Biochemist: The target is an IPExxxVDY family protein from Marivirga, with this sequence: MNKQLWQDTFSVDFQLLAISSPLADFQMAWHINEHAKFSLVRAKDHFIELKKGHFLNTSCFQHQTENISIKLLKNKLNESEGPQAFLIPEMKNIDYFLLIQDDTEELEILNVKSTLSKIKNVILVQILDANRLKSVVNLMT

The starting design is a 63-residue minibinder: NMSKEEYFEKILAELGMSIESAMEEFGLDEDDVETLIEIVEGMSEEEALKWVKEFIKIMKGPQ

In silico complex, binder last:
């Protein structure tokens, strides 16, 4: 498979929220579930390949139903050595990304943003255009 | 009264867990445990049990 052609033609099929917060990942998942009535649970870590054969990972919590898939991803990657690596390096000030795939179109992104902004210790919630991120491929599984 | 750590241990014990077993099962480090202790410190026992039950459900993953 030609990765260059794949990247040149890839289209994003999720809506994207960026969250700035000092909350730990399990706290963030807990508060998102409480406020937005999702059922995020710990899933396998999200992996990306930085260099051929060199993988890094970060925490992933997921809400999965037949029609809706939501992922909470931590921007700081787990790493044993060297400078801190990020899932989206061009946005180092973001702590979490929330990826929303909703086949029913019942979830309004503005309502989700508003709901999450009410969480205590959430500093900022931003709707992002994922197509404008240089590193958007790092959000794909 | 009891310390905040002893209180968290009590809440976990009512759910059949210890701090050590929670750390092992969920991969928690000492900073995570300190965070959990601080979260439940200000809660009534009823609130703490509800919160910790939901935390366990989240950390166990899909059922």

Where does it sit?

Structural biologist: On a helical stretch of the target carrying Phe26, Gln27, Ala29 and Trp30, and on nearby Val41, Arg42 and Phe61. The binder mainly uses its third and fourth helices, and has a Phe26 of its own in the second. All complexes here are modeled, so the binding outcomes are predictions, not measurements. Each mutant is made from, and compared with, the best design so far, the incumbent.

Biochemist: What happens with methionine in place of both Phe55 and Gly61 in the binder?

Structural biologist: Predicted affinity falls sharply. Phe55, in the fourth helix, lies against target Phe26, while loop residue Gly61 grazes target Val41 and Arg42. The mutant has no reliable pose, and either mutation could be responsible.

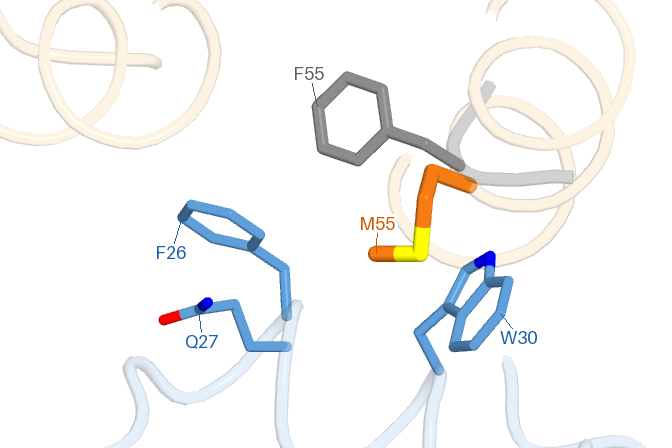
Methionine (orange) in place of Phe55 (gray), overlaid on the incumbent's pose, with target Phe26, Gln27 and Trp30 (blue). Here and below, any dashes link polar atoms that lie close in one sampled model; the discussion ignores those that don't recur across predictions.

Biochemist: Asparagine in place of Asp32, with proline in place of Gly61?

Structural biologist: That brings a large fall in predicted affinity. Position 32, in the third helix, still meets target Phe26, but proline makes no lasting contact. Binder Ile58 also loses target Ala29, and binder Pro62 loses target Val41, perhaps because proline redirects the tail.

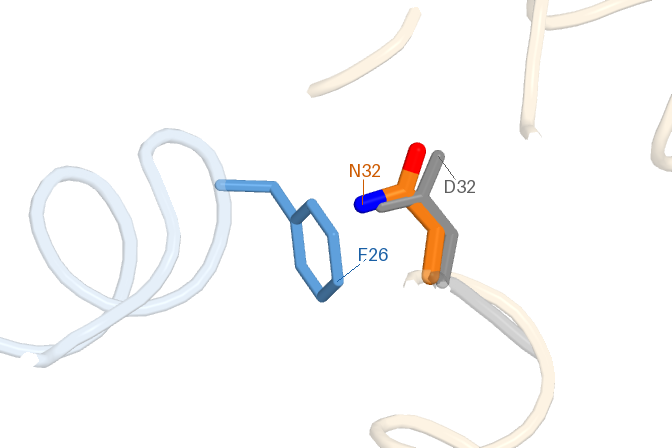
Asparagine in place of Asp32, beside target Phe26.

Biochemist: Tyrosine in place of Thr35, with glutamine in place of Gly61?

Structural biologist: Predicted affinity falls steeply. Thr35, in the third helix, rests against target Phe26 and Gln27, whereas the mutant cannot be placed with confidence. Added bulk at either position may interfere.

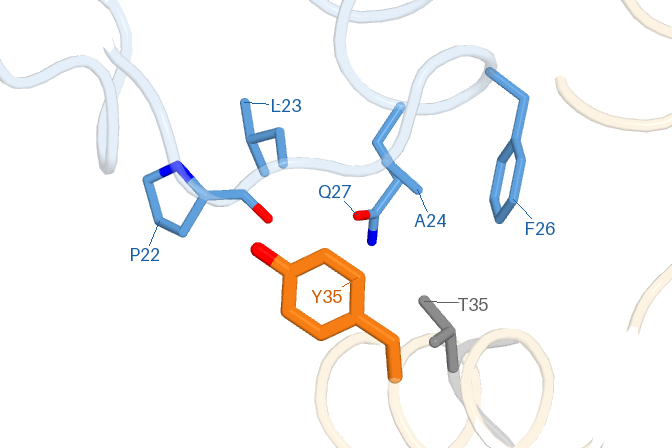
Tyrosine in place of Thr35, near target Ala24, Phe26 and Gln27.

Biochemist: What about tyrosine in place of Lys50?

Structural biologist: Predicted affinity falls. This fourth-helix lysine has no steady partner. Tyrosine brushes target Glu34 and binder Trp51 gains target Phe26, but binder Glu54 and Ile58 lose target Trp30 and Ala29, respectively, apparently a poor trade.

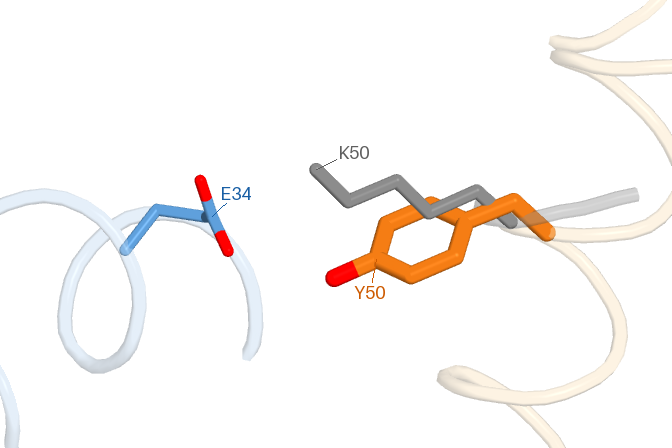
Tyrosine in place of Lys50, with target Glu34.

Biochemist: Arginine in place of Leu36, and leucine in place of Phe55?

Structural biologist: The fall in predicted affinity is large. Both original residues press against target Phe26, and no convincing complex remains. A charge beside that hydrophobic ring and the loss of an aromatic partner could each hurt.

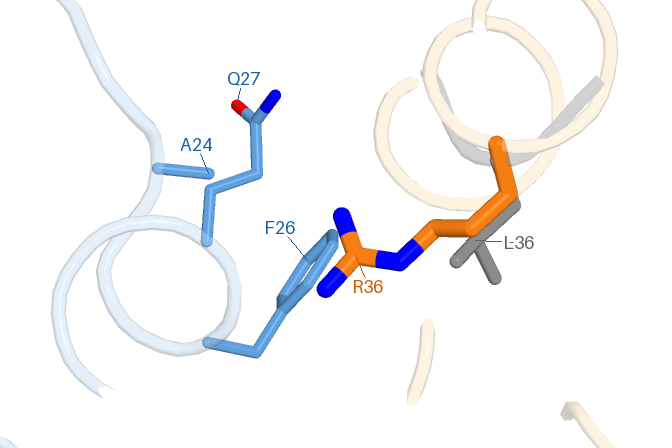
Arginine in place of Leu36, overlaid on the incumbent's pose, near target Ala24, Phe26 and Gln27.

Biochemist: Phenylalanine in place of Trp51, plus tryptophan in place of Met59?

Structural biologist: Predicted affinity falls a long way. In the incumbent's fourth helix, Trp51 meets target Trp30, and Met59 meets target Arg42 and Phe61. The mutant's placement is uncertain, suggesting that shape matters as well as hydrophobicity.

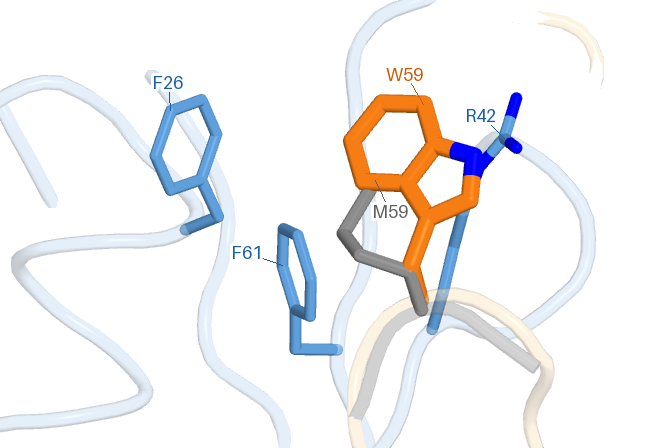
Tryptophan in place of Met59, with target Phe26, Arg42 and Phe61.

Biochemist: And phenylalanine in place of Ile39?

Structural biologist: Predicted affinity falls sharply. Ile39, in the third helix, sits against target Gln27. Phenylalanine yields no dependable pose, possibly because its ring cannot fit there.

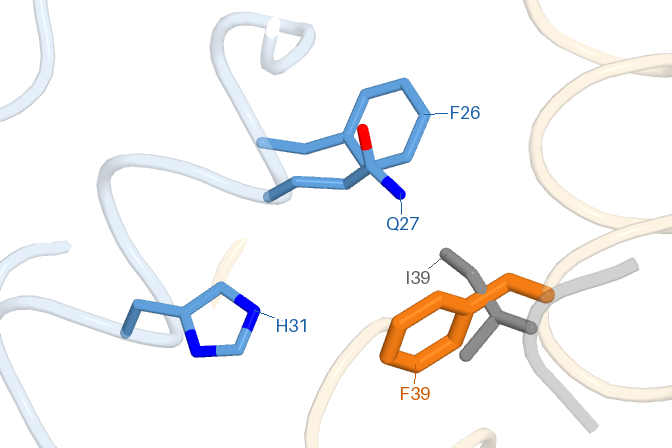
Phenylalanine in place of Ile39, near target Phe26, Gln27 and His31.

Biochemist: Histidine in place of Ile58, with lysine in place of Gly61?

Structural biologist: There is a steep fall in predicted affinity. Ile58, in the fourth helix, nestles among target Ala29, Trp30 and Phe61, and forms a backbone-to-backbone hydrogen bond with target Arg42. The mutant has no clear binding mode. A polar ring may suit that hydrophobic patch poorly, though lysine could contribute.

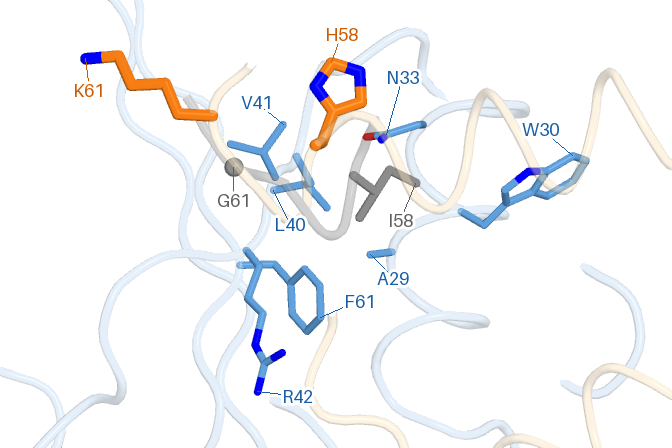
Histidine and lysine in place of Ile58 and Gly61, overlaid on the incumbent's pose, near target Ala29, Trp30, Arg42 and Phe61.

Biochemist: Lysine in place of Glu6, and valine in place of Leu36?

Structural biologist: Together they make predicted affinity fall. Position 6, in the first helix, has no steady target contact either way. Valine, like leucine, touches target Phe26 from the third helix.

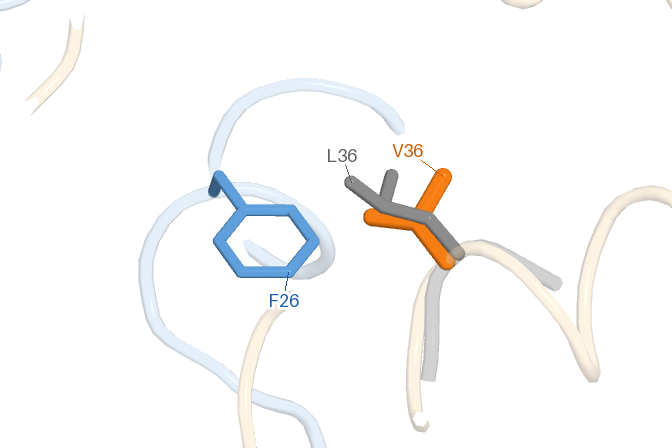
Valine in place of Leu36, beside target Phe26.

Biochemist: And valine in place of Leu36 alone?

Structural biologist: Predicted affinity falls here too, so the lysine is not needed for a loss. Contact with target Phe26 persists, but the shorter valine may cover the ring less well.

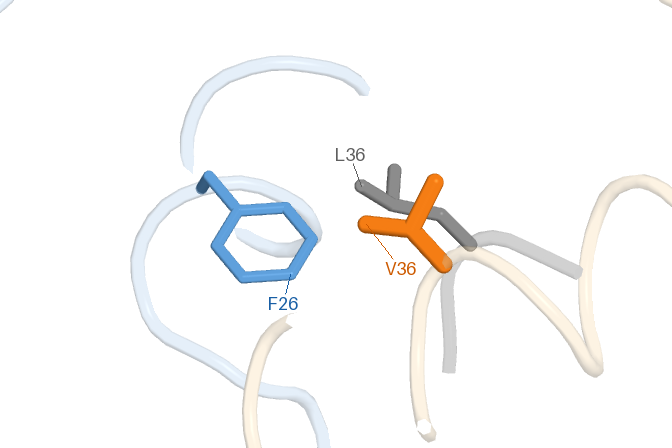
Target Phe26 with valine in place of binder Leu36.

Biochemist: What does alanine in place of Ile39 do?

Structural biologist: Predicted affinity falls greatly. The isoleucine that meets target Gln27 is cut back, and the pose becomes unreliable. Since phenylalanine also fares badly, this spot seems to need an intermediate size.

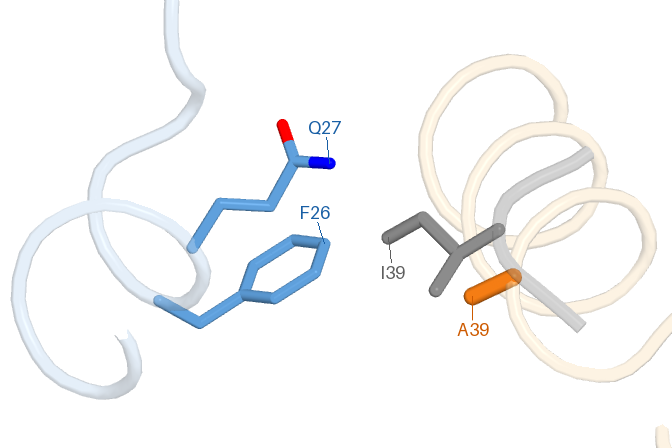
Alanine in place of Ile39, near target Phe26 and Gln27.

Biochemist: Phenylalanine in place of Thr35?

Structural biologist: Again predicted affinity falls steeply. Threonine fits against target Phe26 and Gln27, but this mutant, like the one with tyrosine here, has no trustworthy placement. A ring is probably too large.

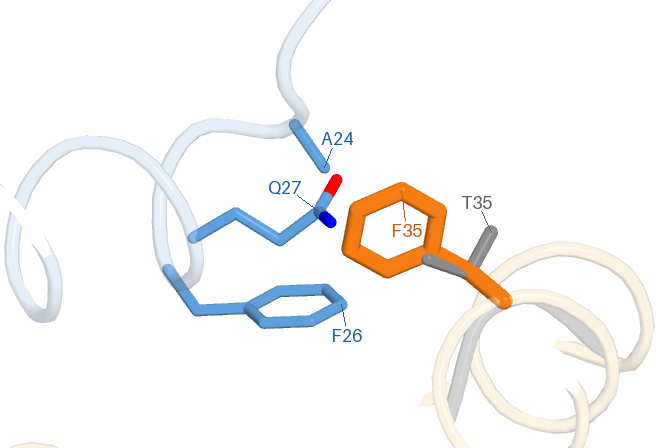
Phenylalanine in place of Thr35, overlaid on the incumbent's pose, near target Ala24, Phe26 and Gln27.

Biochemist: Aspartate in place of Thr35, with tyrosine in place of Glu54?

Structural biologist: A large fall in predicted affinity follows. Thr35 meets target Phe26 and Gln27, and fourth-helix Glu54 meets target Trp30, but the mutant's contacts cannot be trusted. Burying a charge at 35 or crowding at 54 might explain it.

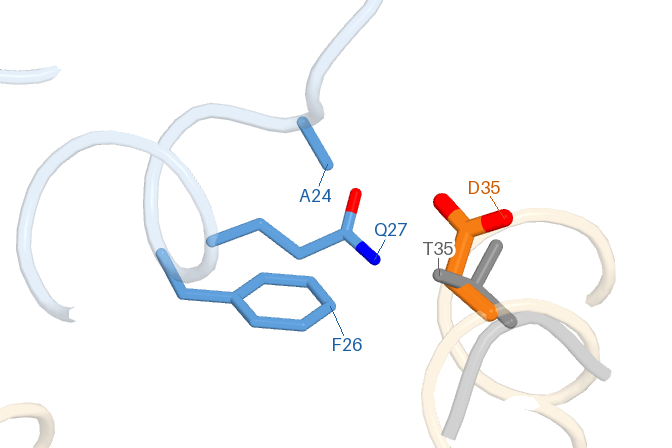
Aspartate in place of Thr35, near target Ala24, Phe26 and Gln27.

Biochemist: Glutamate in place of Gly27?

Structural biologist: Predicted affinity rises, and this mutant becomes the incumbent. The glycine, in the loop after the second helix, has no lasting target contact. Glutamate supplies a negative side chain that forms a salt bridge with target Arg42, the likely source of the gain.

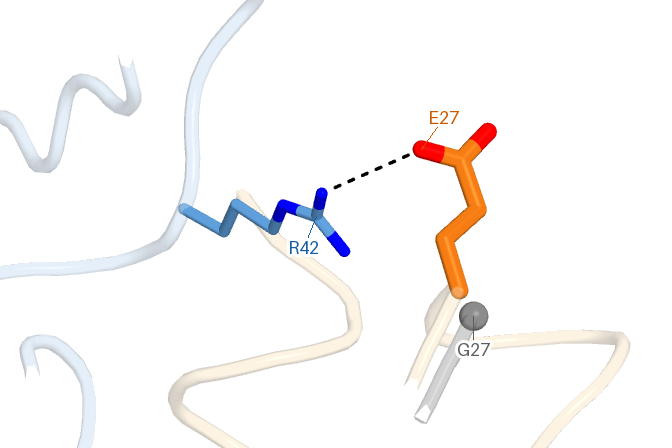
Glutamate in place of Gly27, with target Arg42.

Biochemist: Proline in place of that Glu27?

Structural biologist: Predicted affinity falls, so glutamate stays. Proline only grazes target Arg42 and cannot pair with its charge, which supports the salt bridge's value.

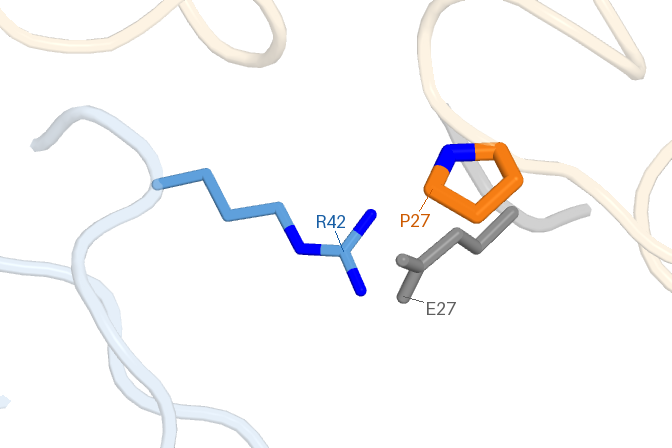
Proline in place of Glu27, with target Arg42.

Biochemist: Leucine in place of Phe8, and valine in place of Thr35?

Structural biologist: This pair gives a rise in predicted affinity, and both join Glu27 in the incumbent. Position 8, in the first helix, has no steady target contact before or after. Valine keeps threonine's contacts with target Phe26 and Gln27, swapping a hydroxyl for a methyl of similar size. That may suit the aromatic neighbor, but neither mutation is tested alone.

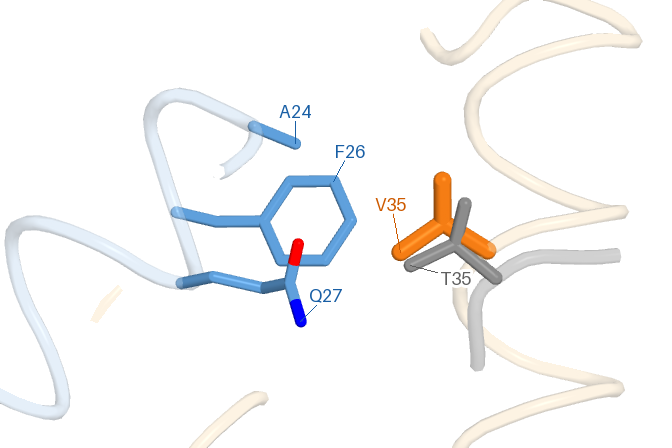
Valine in place of Thr35, near target Ala24, Phe26 and Gln27.

Biochemist: Asparagine in place of Asp32, with phenylalanine in place of Leu36?

Structural biologist: Predicted affinity falls far below the incumbent's. Both original residues touch target Phe26, and the mutant finds no convincing pose. The new ring may crowd the site, though asparagine also appears in an earlier losing pair.

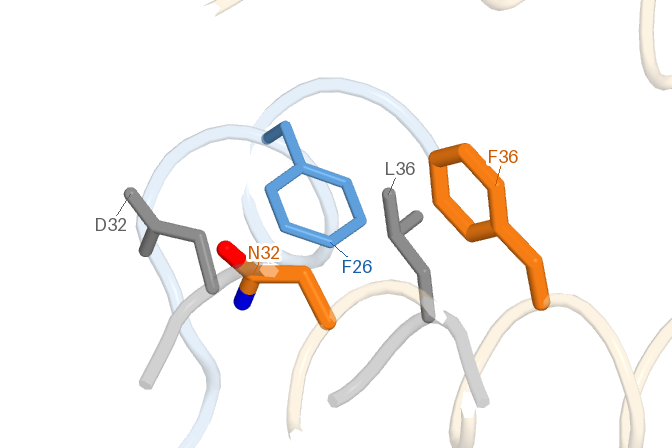
Asparagine and phenylalanine in place of Asp32 and Leu36, beside target Phe26.

Biochemist: Leucine in place of the binder's own Phe26?

Structural biologist: Predicted affinity falls sharply. The backbone hydrogen bond to target Arg42 survives, so the contacts do not explain it.

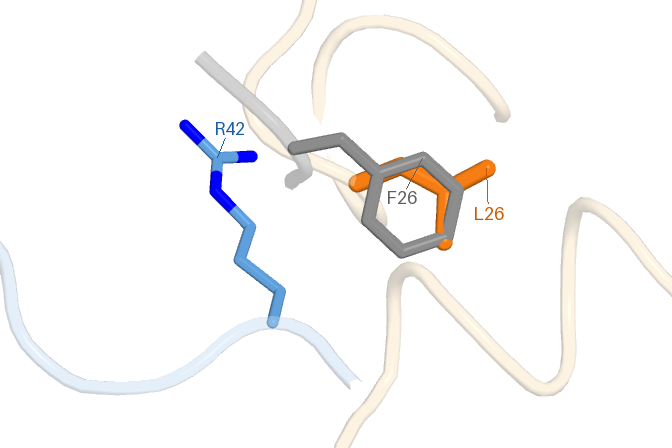
Leucine in place of binder Phe26, with target Arg42.

Biochemist: Lysine in place of Glu5, together with leucine in place of binder Phe26?

Structural biologist: Here too the fall in predicted affinity is large. Position 5, in the first helix, has no steady partner either way, the hydrogen bond to target Arg42 remains, and binder Met59 even gains target Phe26. Perhaps the lost ring supports the binder's own fold.

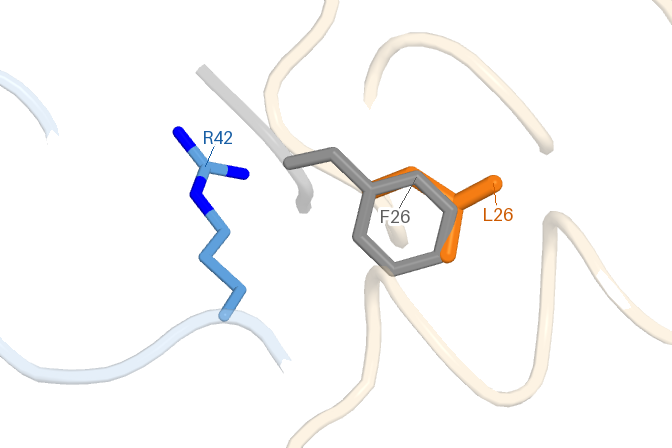
Target Arg42 with leucine in place of binder Phe26.

Biochemist: Which design comes out best?

Structural biologist: The one with leucine in place of Phe8, glutamate in place of Gly27 and valine in place of Thr35. Its predicted affinity is far above the starting design's, and its interface is modeled with confidence: NMSKEEYLEKILAELGMSIESAMEEFELDEDDVEVLIEIVEGMSEEEALKWVKEFIKIMKGPQ

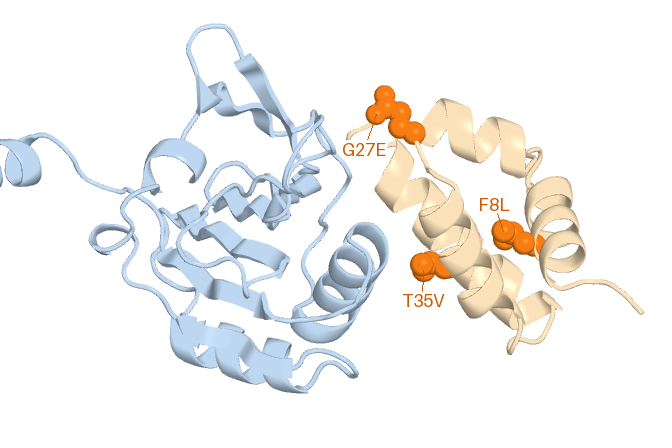
The final complex, with the target pale blue, the binder pale orange and the mutated side chains as orange spheres.

Biochemist: So what does this target want from a binder?

Structural biologist: The predictions favor closely fitted, mostly hydrophobic side chains around target Phe26 and Gln27: a small branched residue at binder position 35 (valine, alongside Leu8), medium aliphatics at 36 and 39, and aromatic Phe55, with Asp32 retained. They favor keeping binder Trp51, Glu54 and Ile58 against target Trp30, Ile58 and Met59 against target Phe61, and Pro62 against target Val41. Target Arg42 is best served by an acidic side chain at binder position 27, plus backbone hydrogen bonds from binder Phe26 and Ile58.

They disfavor rings at 35 or 39, shorter side chains at 36 or 39, leucine at 26, proline at 27 and tyrosine at 50. New charges beside target Phe26 and replacements for binder Gly61 also look risky, though that evidence comes only from paired mutations.